# Reading a minibinder's interface with an NTF2 family protein

The binder covers a largely helical surface, part nonpolar and part acidic, on a nuclear transport factor 2 (NTF2) family protein from an unclassified Nostoc. All structures and changes in binding described here come from computation, not experiment.

Target sequence: MSTRKVIENYYEYLNNGFAQGDLSKWVGIFAEDFVMDEQLAGRQEGVQPMAILADKMLEGYTKWIMHLRKVLVEGDQAFVLWEVEATTSNGVDINTKGANYYRVKNDKVVYLSNYHDSVPFNTDVAFTSMRT

Starting binder, 93 residues: GVFDKEEAEEATADLKEVEDVEIEITEDELRIRLKPKEGLDPEKLKKLTNNVEYVGALLRMPVRKKLGPGKKVKLEIEHDEDKNEFIVIIRRR

Computed backbone of the complex, before any changes:
């Protein structure tokens, strides 16, 4: 599977899984030794935090739709520009944009970091609760 | 029903530093009592706490799927330090 296809699946599984209330397919895209430097959640290691985050997202948001605007691929790396439409469980709407860096290995995401304006997420409790 | 004892047994089977696991299911509730080993250092206890949180997430997700969108599924995780126990509670109501 190409790096581009893995990244397209990431967004498809996130969007479809959120709409259906089941993010297990999205969680399955992460390698066992996955690491992320997520701007709100901080550094997380392993796949177990991703299952926890998925559960917290389903509790903390009533809407989460990501729009894949650009994908640039070089070997096993990708850089993505996205937009998000989200609504918190308390009714706060979030419409903003950002970027993700990815590394892919053996058809799994092994690393992710992201970059976005944190102010639109100032009422987030899902990602922020992952910080210890 | 919406709760599956075998899934709960599988989710807890790999927990390290736990000496006892009790699983109870009713029509409206899945309850898991976890007894950590005595004398865990703070780092091991922190890892166990994170793994218990992971178990809760793993077990709430299929309940959400079975009930469908718009149904609330409550997850509570309690750590009673005096009794040296974790209690994981998932409720459909």
């Amino acid at each position: 599977m190409s790096t581009r296809k893995v990244i397209e699946n990431y967004y498809e599984y996130l969007n479809n899984g959120f709409a259906q209330g089941d993010l297990s397919k999205w969680v399955g895209i992460f390698a066992e030794d996955f690491v992320m430097d997520e701007q709100l959640a901080g550094r997380q290691e392993g796949v177990q935090p991703m299952a926890i985050l998925a559960d917290k997202m389903l509790e903390g948001y009533t809407k989460w739709i990501m729009h894949l605007r650009k994908v640039l691929v070089e070997g096993d790396q990708a850089f993505v520009l996205w937009e998000v439409e989200a609504t918190t469980s308390n009714g706060v709407d979030i419409n903003t944009k950002g970027a993700n860096y990815y590394r892919v290995k053996n058809d799994k995401v092994v690393y992710l970091s992201n970059y976005h304006d944190s102010v639109p997420f100032n009422t987030d409790v899902a990602f922020t609760s992952m910080r210890t | 029903g919406v709760f599956d004892k075998e899934e709960a047994e599988e989710a807890t089977a790999d927990l390290k530093e736990v000496e006892d696991v009790e699983i109870e299911i009713t029509e409206d509730e899945l309850r898991i009592r976890l007894k950590p080993k005595e004398g865990l250092d703070p780092e091991k206890l922190k890892k166990l706490t994170n793994n218990v949180e992971y178990v809760g997430a793993l077990l709430r997700m299929p309940v959400r799927k079975k009930l469908g969108p718009g149904k609330k599924v409550k997850l509570e995780i309690e750590h009673d330090e005096d009794k040296n126990e974790f209690i994981v509670i998932i409720r459909r109501r």

Every mutation is in the binder. Each variant is made from, and compared with, the current lead, initially the starting design.

## Helix 2 and strand 3

Q: Binder Arg60 forms salt bridges with target Asp55 and Glu59. What does Arg60Phe do?

A: Predicted binding is greatly reduced, and no reliable bound structure emerges. Phenylalanine cannot pair with these acids, which probably explains the loss. The starting design stays.

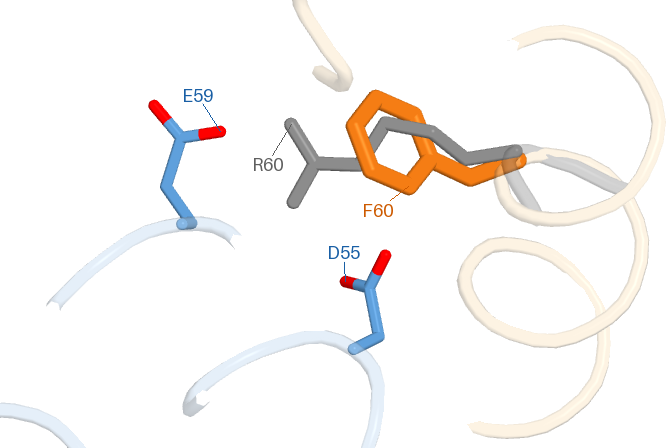
Arg60Phe is overlaid on the earlier pose near target Asp55 and Glu59, with the old side chain gray, the new one orange and target residues blue. The close-ups each come from a single predicted structure, whose polar contacts are dashed; the description keeps to bonds found in a majority of the models.

Q: Binder Leu75, on strand 3, only grazes target Asp55. How does Leu75Tyr fare?

A: It is expected to hurt badly and is dropped. The binder's placement becomes uncertain. So faint a contact does not explain this, though the larger ring may disturb the binder's own packing.

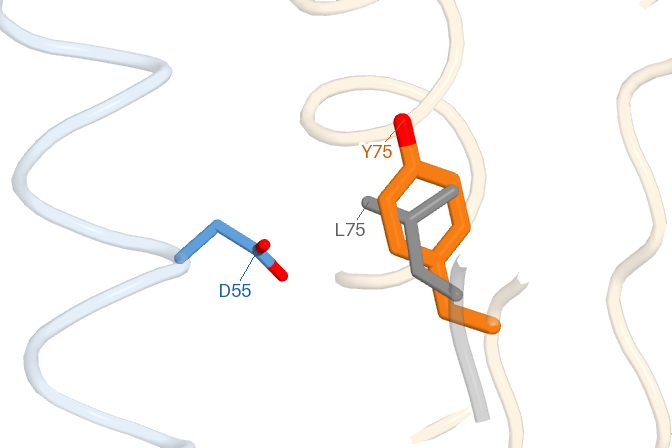
Leu75Tyr is shown with target Asp55.

Q: Binder Tyr54, on helix 2, rests against target Gln48, Ala51 and Ile52. What follows from Tyr54Gln?

A: Predicted binding is reduced, so tyrosine stays. Glutamine reaches Gln48 and Ala51, but it and binder Ala57 both lose Ile52. The broad ring probably covers this patch better.

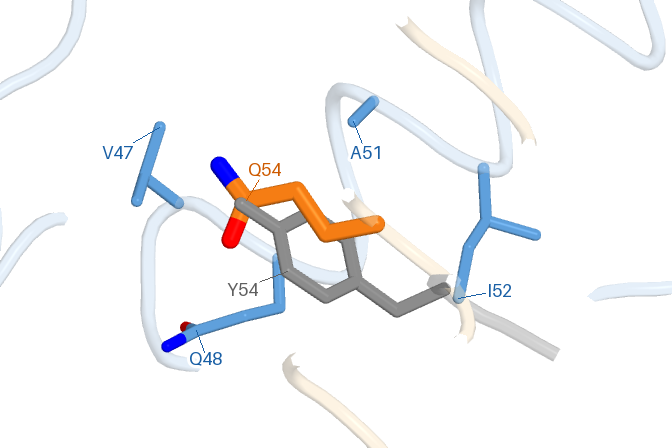
Tyr54Gln is shown with target Val47, Gln48, Ala51 and Ile52.

Q: One helical turn earlier, binder Asn50 brushes target Ile52. What about Asn50Phe?

A: Predicted binding is greatly improved, and this variant becomes the current lead. The ring lies against target Gln48, Pro49 and Ile52, probably burying nonpolar surface that the small, polar asparagine left exposed. Binder Met61 also trades target Ser24 for Ala54 and Leu58.

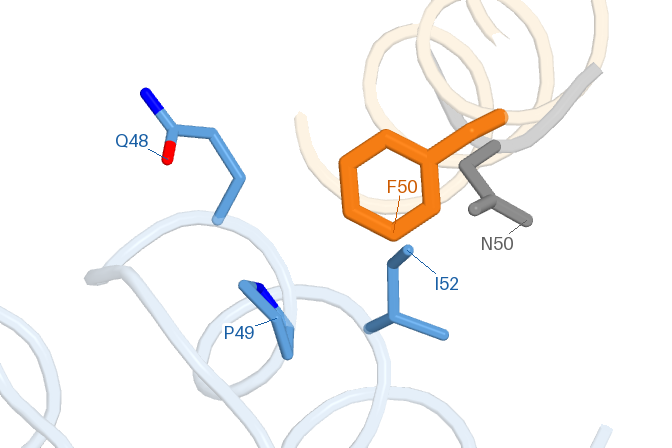
Asn50Phe is shown with target Gln48, Pro49 and Ile52.

## Helix 1 and strand 2

Q: Neither binder Lys5, on helix 1, nor Pro36, on strand 2, touches the target consistently. What does Lys5Arg + Pro36Ala do?

A: The pair is expected to help, and both mutations join the current lead. Neither new residue makes a lasting target contact, so the contacts offer no explanation, and neither mutation can be credited alone.

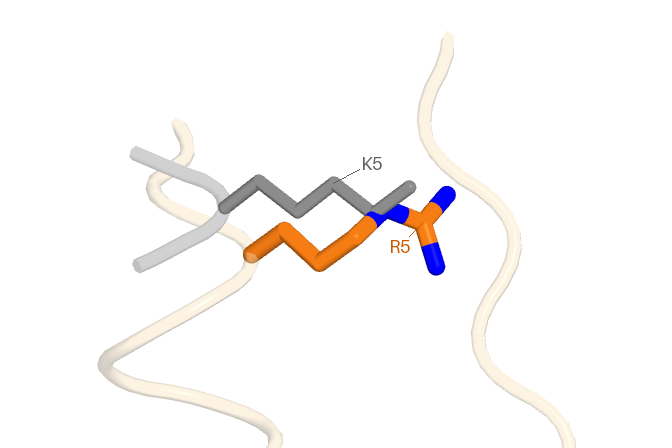
Lys5Arg is shown, with no target residue close enough to draw.

## Along helix 2

Q: Binder Tyr54 covers target Gln48, Ala51 and Ile52, while binder Ala57 meets Ile52 and Asp55. How does Tyr54Phe + Ala57Asn fare?

A: Predicted binding falls sharply, with no dependable pose, and the pair is discarded. The missing hydroxyl may matter, or asparagine may crowd a spot that suits alanine. This variant cannot separate the two.

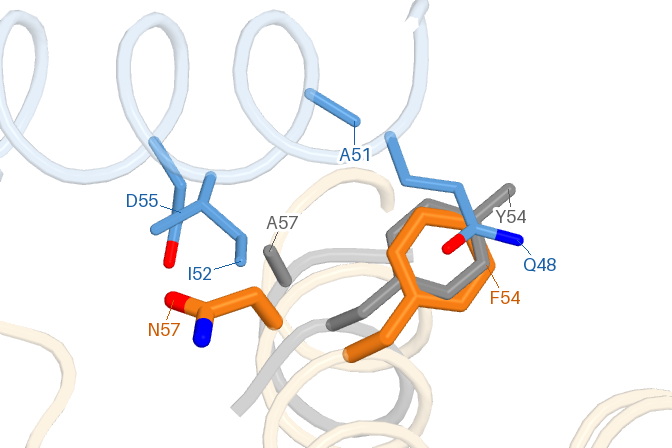
Tyr54Phe + Ala57Asn is shown with target Gln48, Ala51, Ile52 and Asp55.

Q: Binder Tyr54 still spans target Gln48, Ala51 and Ile52. What happens with Tyr54Asp?

A: It is expected to hurt severely and is not kept. No trustworthy complex is modelled. A short, charged side chain is probably a poor cover for the nonpolar Ala51 and Ile52.

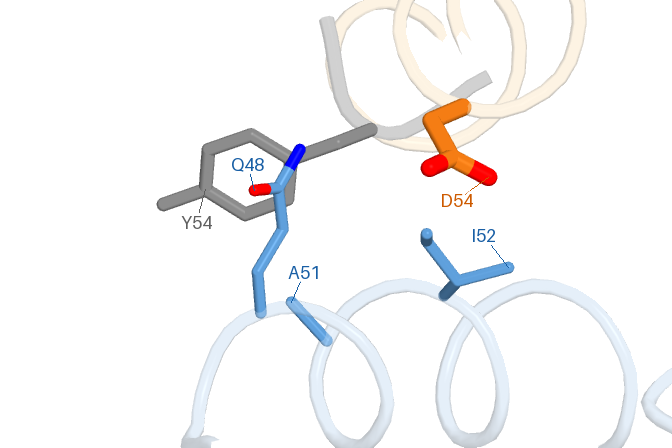
Tyr54Asp is shown with target Gln48, Ala51 and Ile52.

Q: Binder Arg64 forms salt bridges with target Asp55 and Glu59, hydrogen-bonds to the Asp55 backbone and leans on Leu58. What does Arg64Trp do?

A: Predicted binding is much reduced, so arginine stays. Tryptophan touches target Asp55 and Leu58 but makes neither the salt bridges nor the hydrogen bond. Binder Met61 also loses target Asp22, Ala54 and Leu58, gaining Ala51. Bulk apparently cannot replace these polar interactions.

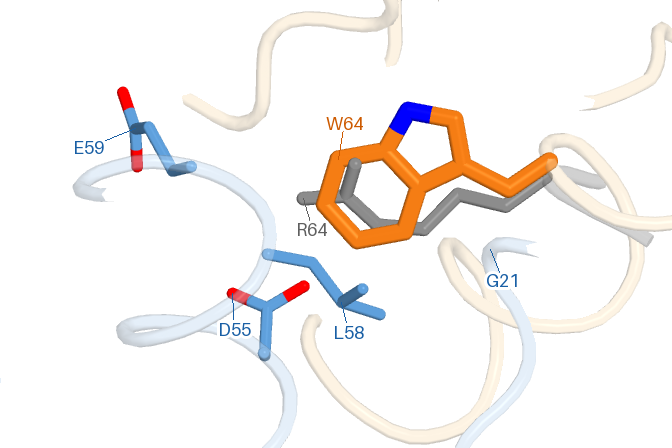
Arg64Trp is shown with target Gly21, Asp55, Leu58 and Glu59.

Q: The binder's own Leu58 has no stable contact with the target. What about Leu58Ile?

A: Predicted binding is improved, and the mutation is carried into the current lead. Isoleucine just reaches target Ala51. Its branched shape may fit better beneath the contact helix, though so light a touch explains little.

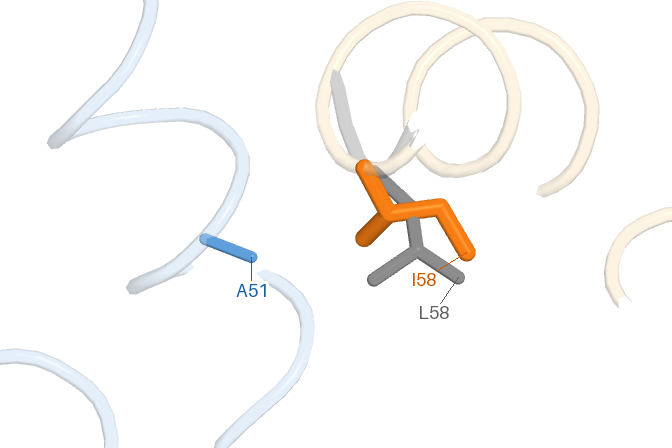
Binder Leu58Ile is shown with target Ala51.

Q: Binder Glu53 now only skims target Ile52, while binder Arg64 pairs with Asp55 and Glu59. What follows from Glu53Ala + Arg64Glu?

A: The pair is expected to hurt greatly and is set aside. The bound arrangement is uncertain. Glutamate at position 64 would likely repel the two target acids, although the share due to Glu53Ala is unknown.

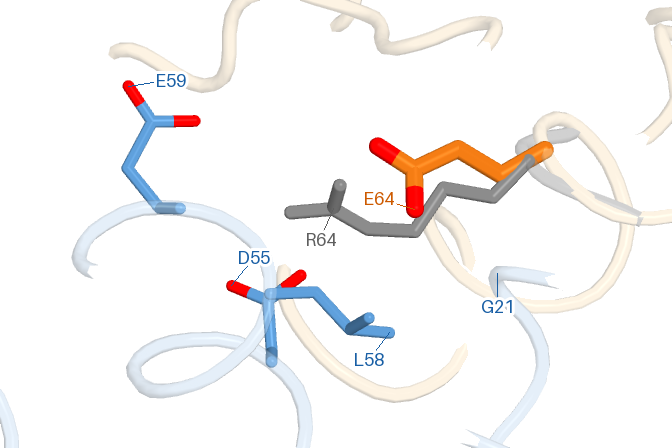
Arg64Glu is overlaid on the earlier pose near target Gly21, Asp55, Leu58 and Glu59.

Q: Binder Tyr54 still sits on target Gln48, Ala51 and Ile52, now with Phe50 and Ile58 nearby in the binder. How does Tyr54Gln fare in this setting?

A: Predicted binding drops steeply, and tyrosine remains. This time glutamine keeps Gln48 and Ile52 but misses Ala51, and binder Met61 loses target Leu58. In both settings, glutamine seems unable to cover the whole patch.

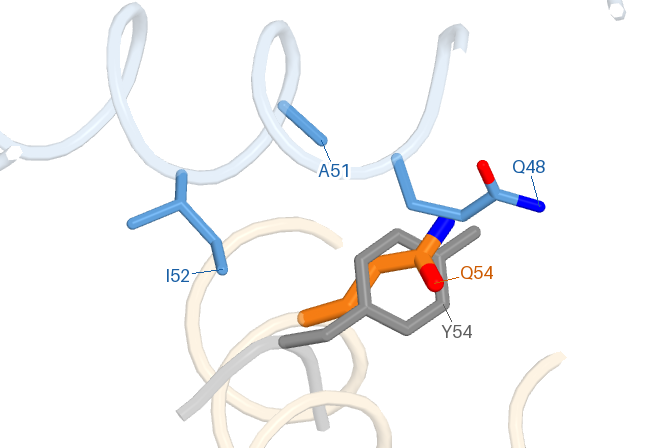
Tyr54Gln is shown with target Gln48, Ala51 and Ile52.

Q: Binder Phe50 lies across target Gln48, Pro49 and Ile52. What does Phe50Gly do?

A: A large loss of binding is predicted, so phenylalanine stays. Glycine scarcely meets Ile52, and farther along the helix binder Arg64 loses its hydrogen bond to the target Asp55 backbone. Removing the ring probably uncovers the patch, and glycine's flexibility may also loosen the helix.

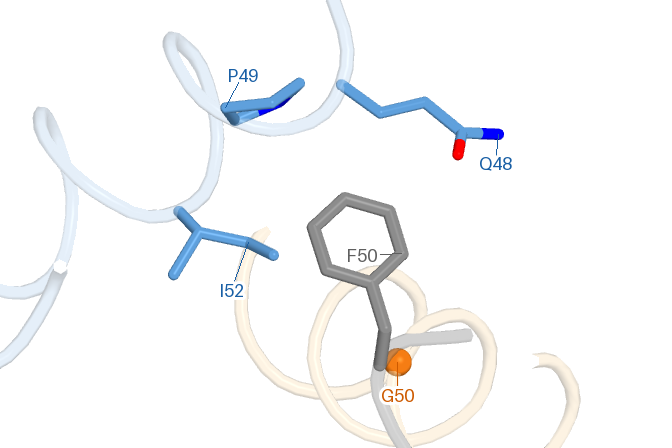
Phe50Gly is shown with target Gln48, Pro49 and Ile52.

Q: Binder Phe50 covers target Gln48, Pro49 and Ile52, the last of which binder Glu53 also grazes. What about Phe50Met + Glu53Val?

A: Predicted binding is strongly reduced, and neither mutation is kept. Methionine holds Gln48 and Pro49 but gives up Ile52, which valine now contacts. Two nonpolar side chains may fit less well than one flat ring, but their effects are not separated.

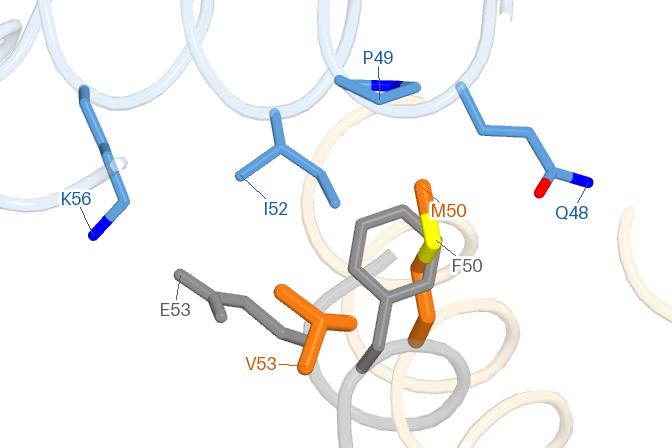
Phe50Met + Glu53Val is shown with target Gln48, Pro49, Ile52 and Lys56.

## Helix 2 and the loop beyond

Q: Binder Tyr54 contacts target Gln48, Ala51 and Ile52, and binder Pro69, in a loop, rests on target Gln20. What does Tyr54His + Pro69Thr do?

A: This combination is expected to hurt considerably and is dropped. Threonine still meets Gln20, while histidine keeps Gln48 and Ile52 but loses Ala51. The smaller, more polar ring is a plausible cause, though losing proline's rigidity could contribute.

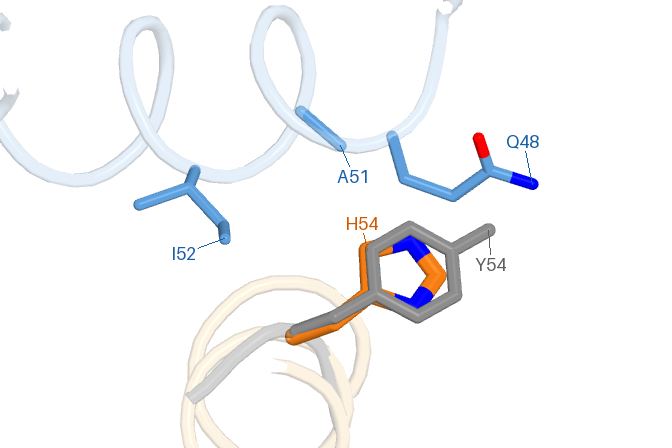
Tyr54His is shown with target Gln48, Ala51 and Ile52.

Q: Binder Arg64 bridges target Asp55 and Glu59, bonds to the Asp55 backbone and touches Leu58. How does Arg64His fare?

A: Predicted binding is reduced, so arginine is retained. Histidine keeps the backbone bond, hydrogen-bonds to the Asp55 side chain and touches Leu58 and Glu59, but forms no salt bridge. Those hydrogen bonds may explain why it costs less than tryptophan, while its largely neutral ring still falls short of arginine.

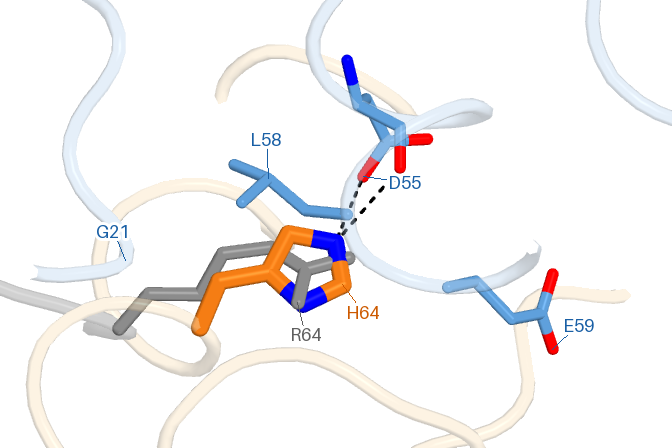
Arg64His is shown with target Gly21, Asp55, Leu58 and Glu59.

Q: Binder Met61 nestles among target Asp22, Ala54, Asp55 and Leu58. What follows from Met61His?

A: It is expected to hurt and is not adopted. Histidine makes only glancing contact with target Asp22 and Ser24. A flexible, nonpolar chain probably reaches Ala54 and Leu58 more easily than a rigid, polar ring.

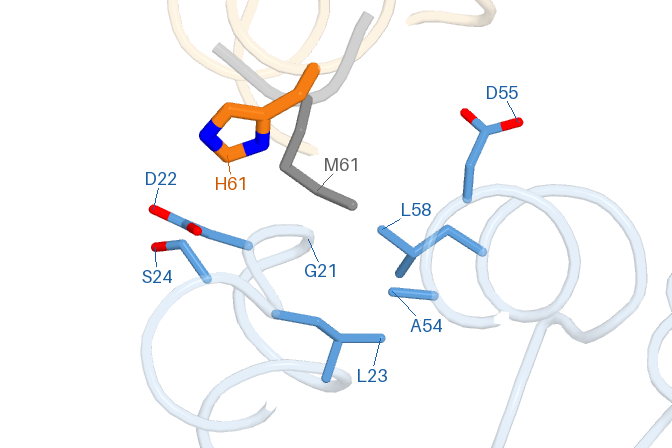
Met61His is shown with target Gly21, Asp22, Leu23, Ser24, Ala54, Asp55 and Leu58.

## What this target wants

The best design overall carries Lys5Arg + Pro36Ala + Asn50Phe + Leu58Ile. Its predicted binding is greatly improved over the start, and its interface is modelled with confidence.

Final binder: GVFDREEAEEATADLKEVEDVEIEITEDELRIRLKAKEGLDPEKLKKLTFNVEYVGAILRMPVRKKLGPGKKVKLEIEHDEDKNEFIVIIRRR

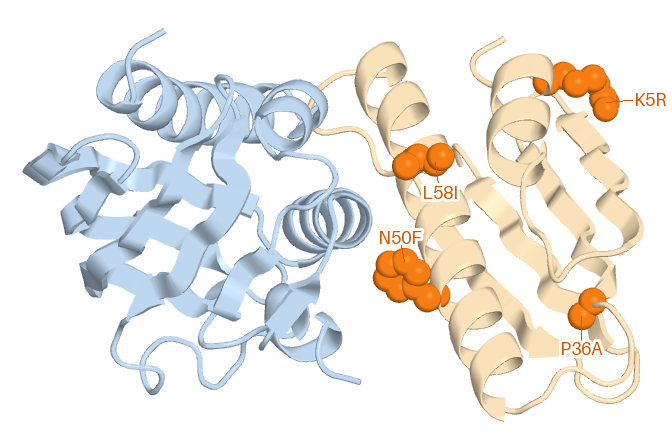
The final complex shows the target in pale blue and the binder in pale orange, with side chains that differ from the start as orange spheres.

The predictions favor a binder helix that is aromatic at one end of its contact face and positively charged at the other. Binder Phe50 and Tyr54 cover target Gln48, Pro49, Ala51 and Ile52, while the flexible, nonpolar Met61 reaches target Ala54 and Leu58. Binder Arg60 and Arg64 pair with target Asp55 and Glu59.

Binder Ala57, Lys65 and Pro69 complete the interface, though none is tested alone. Isoleucine is preferred to leucine at binder position 58, and Arg5 with Ala36 is favored only as a pair.

The predictions argue against small or polar replacements for the two aromatic residues, histidine at binder position 61, tyrosine at position 75, and giving up the positive charge of either contact arginine, even for a large ring.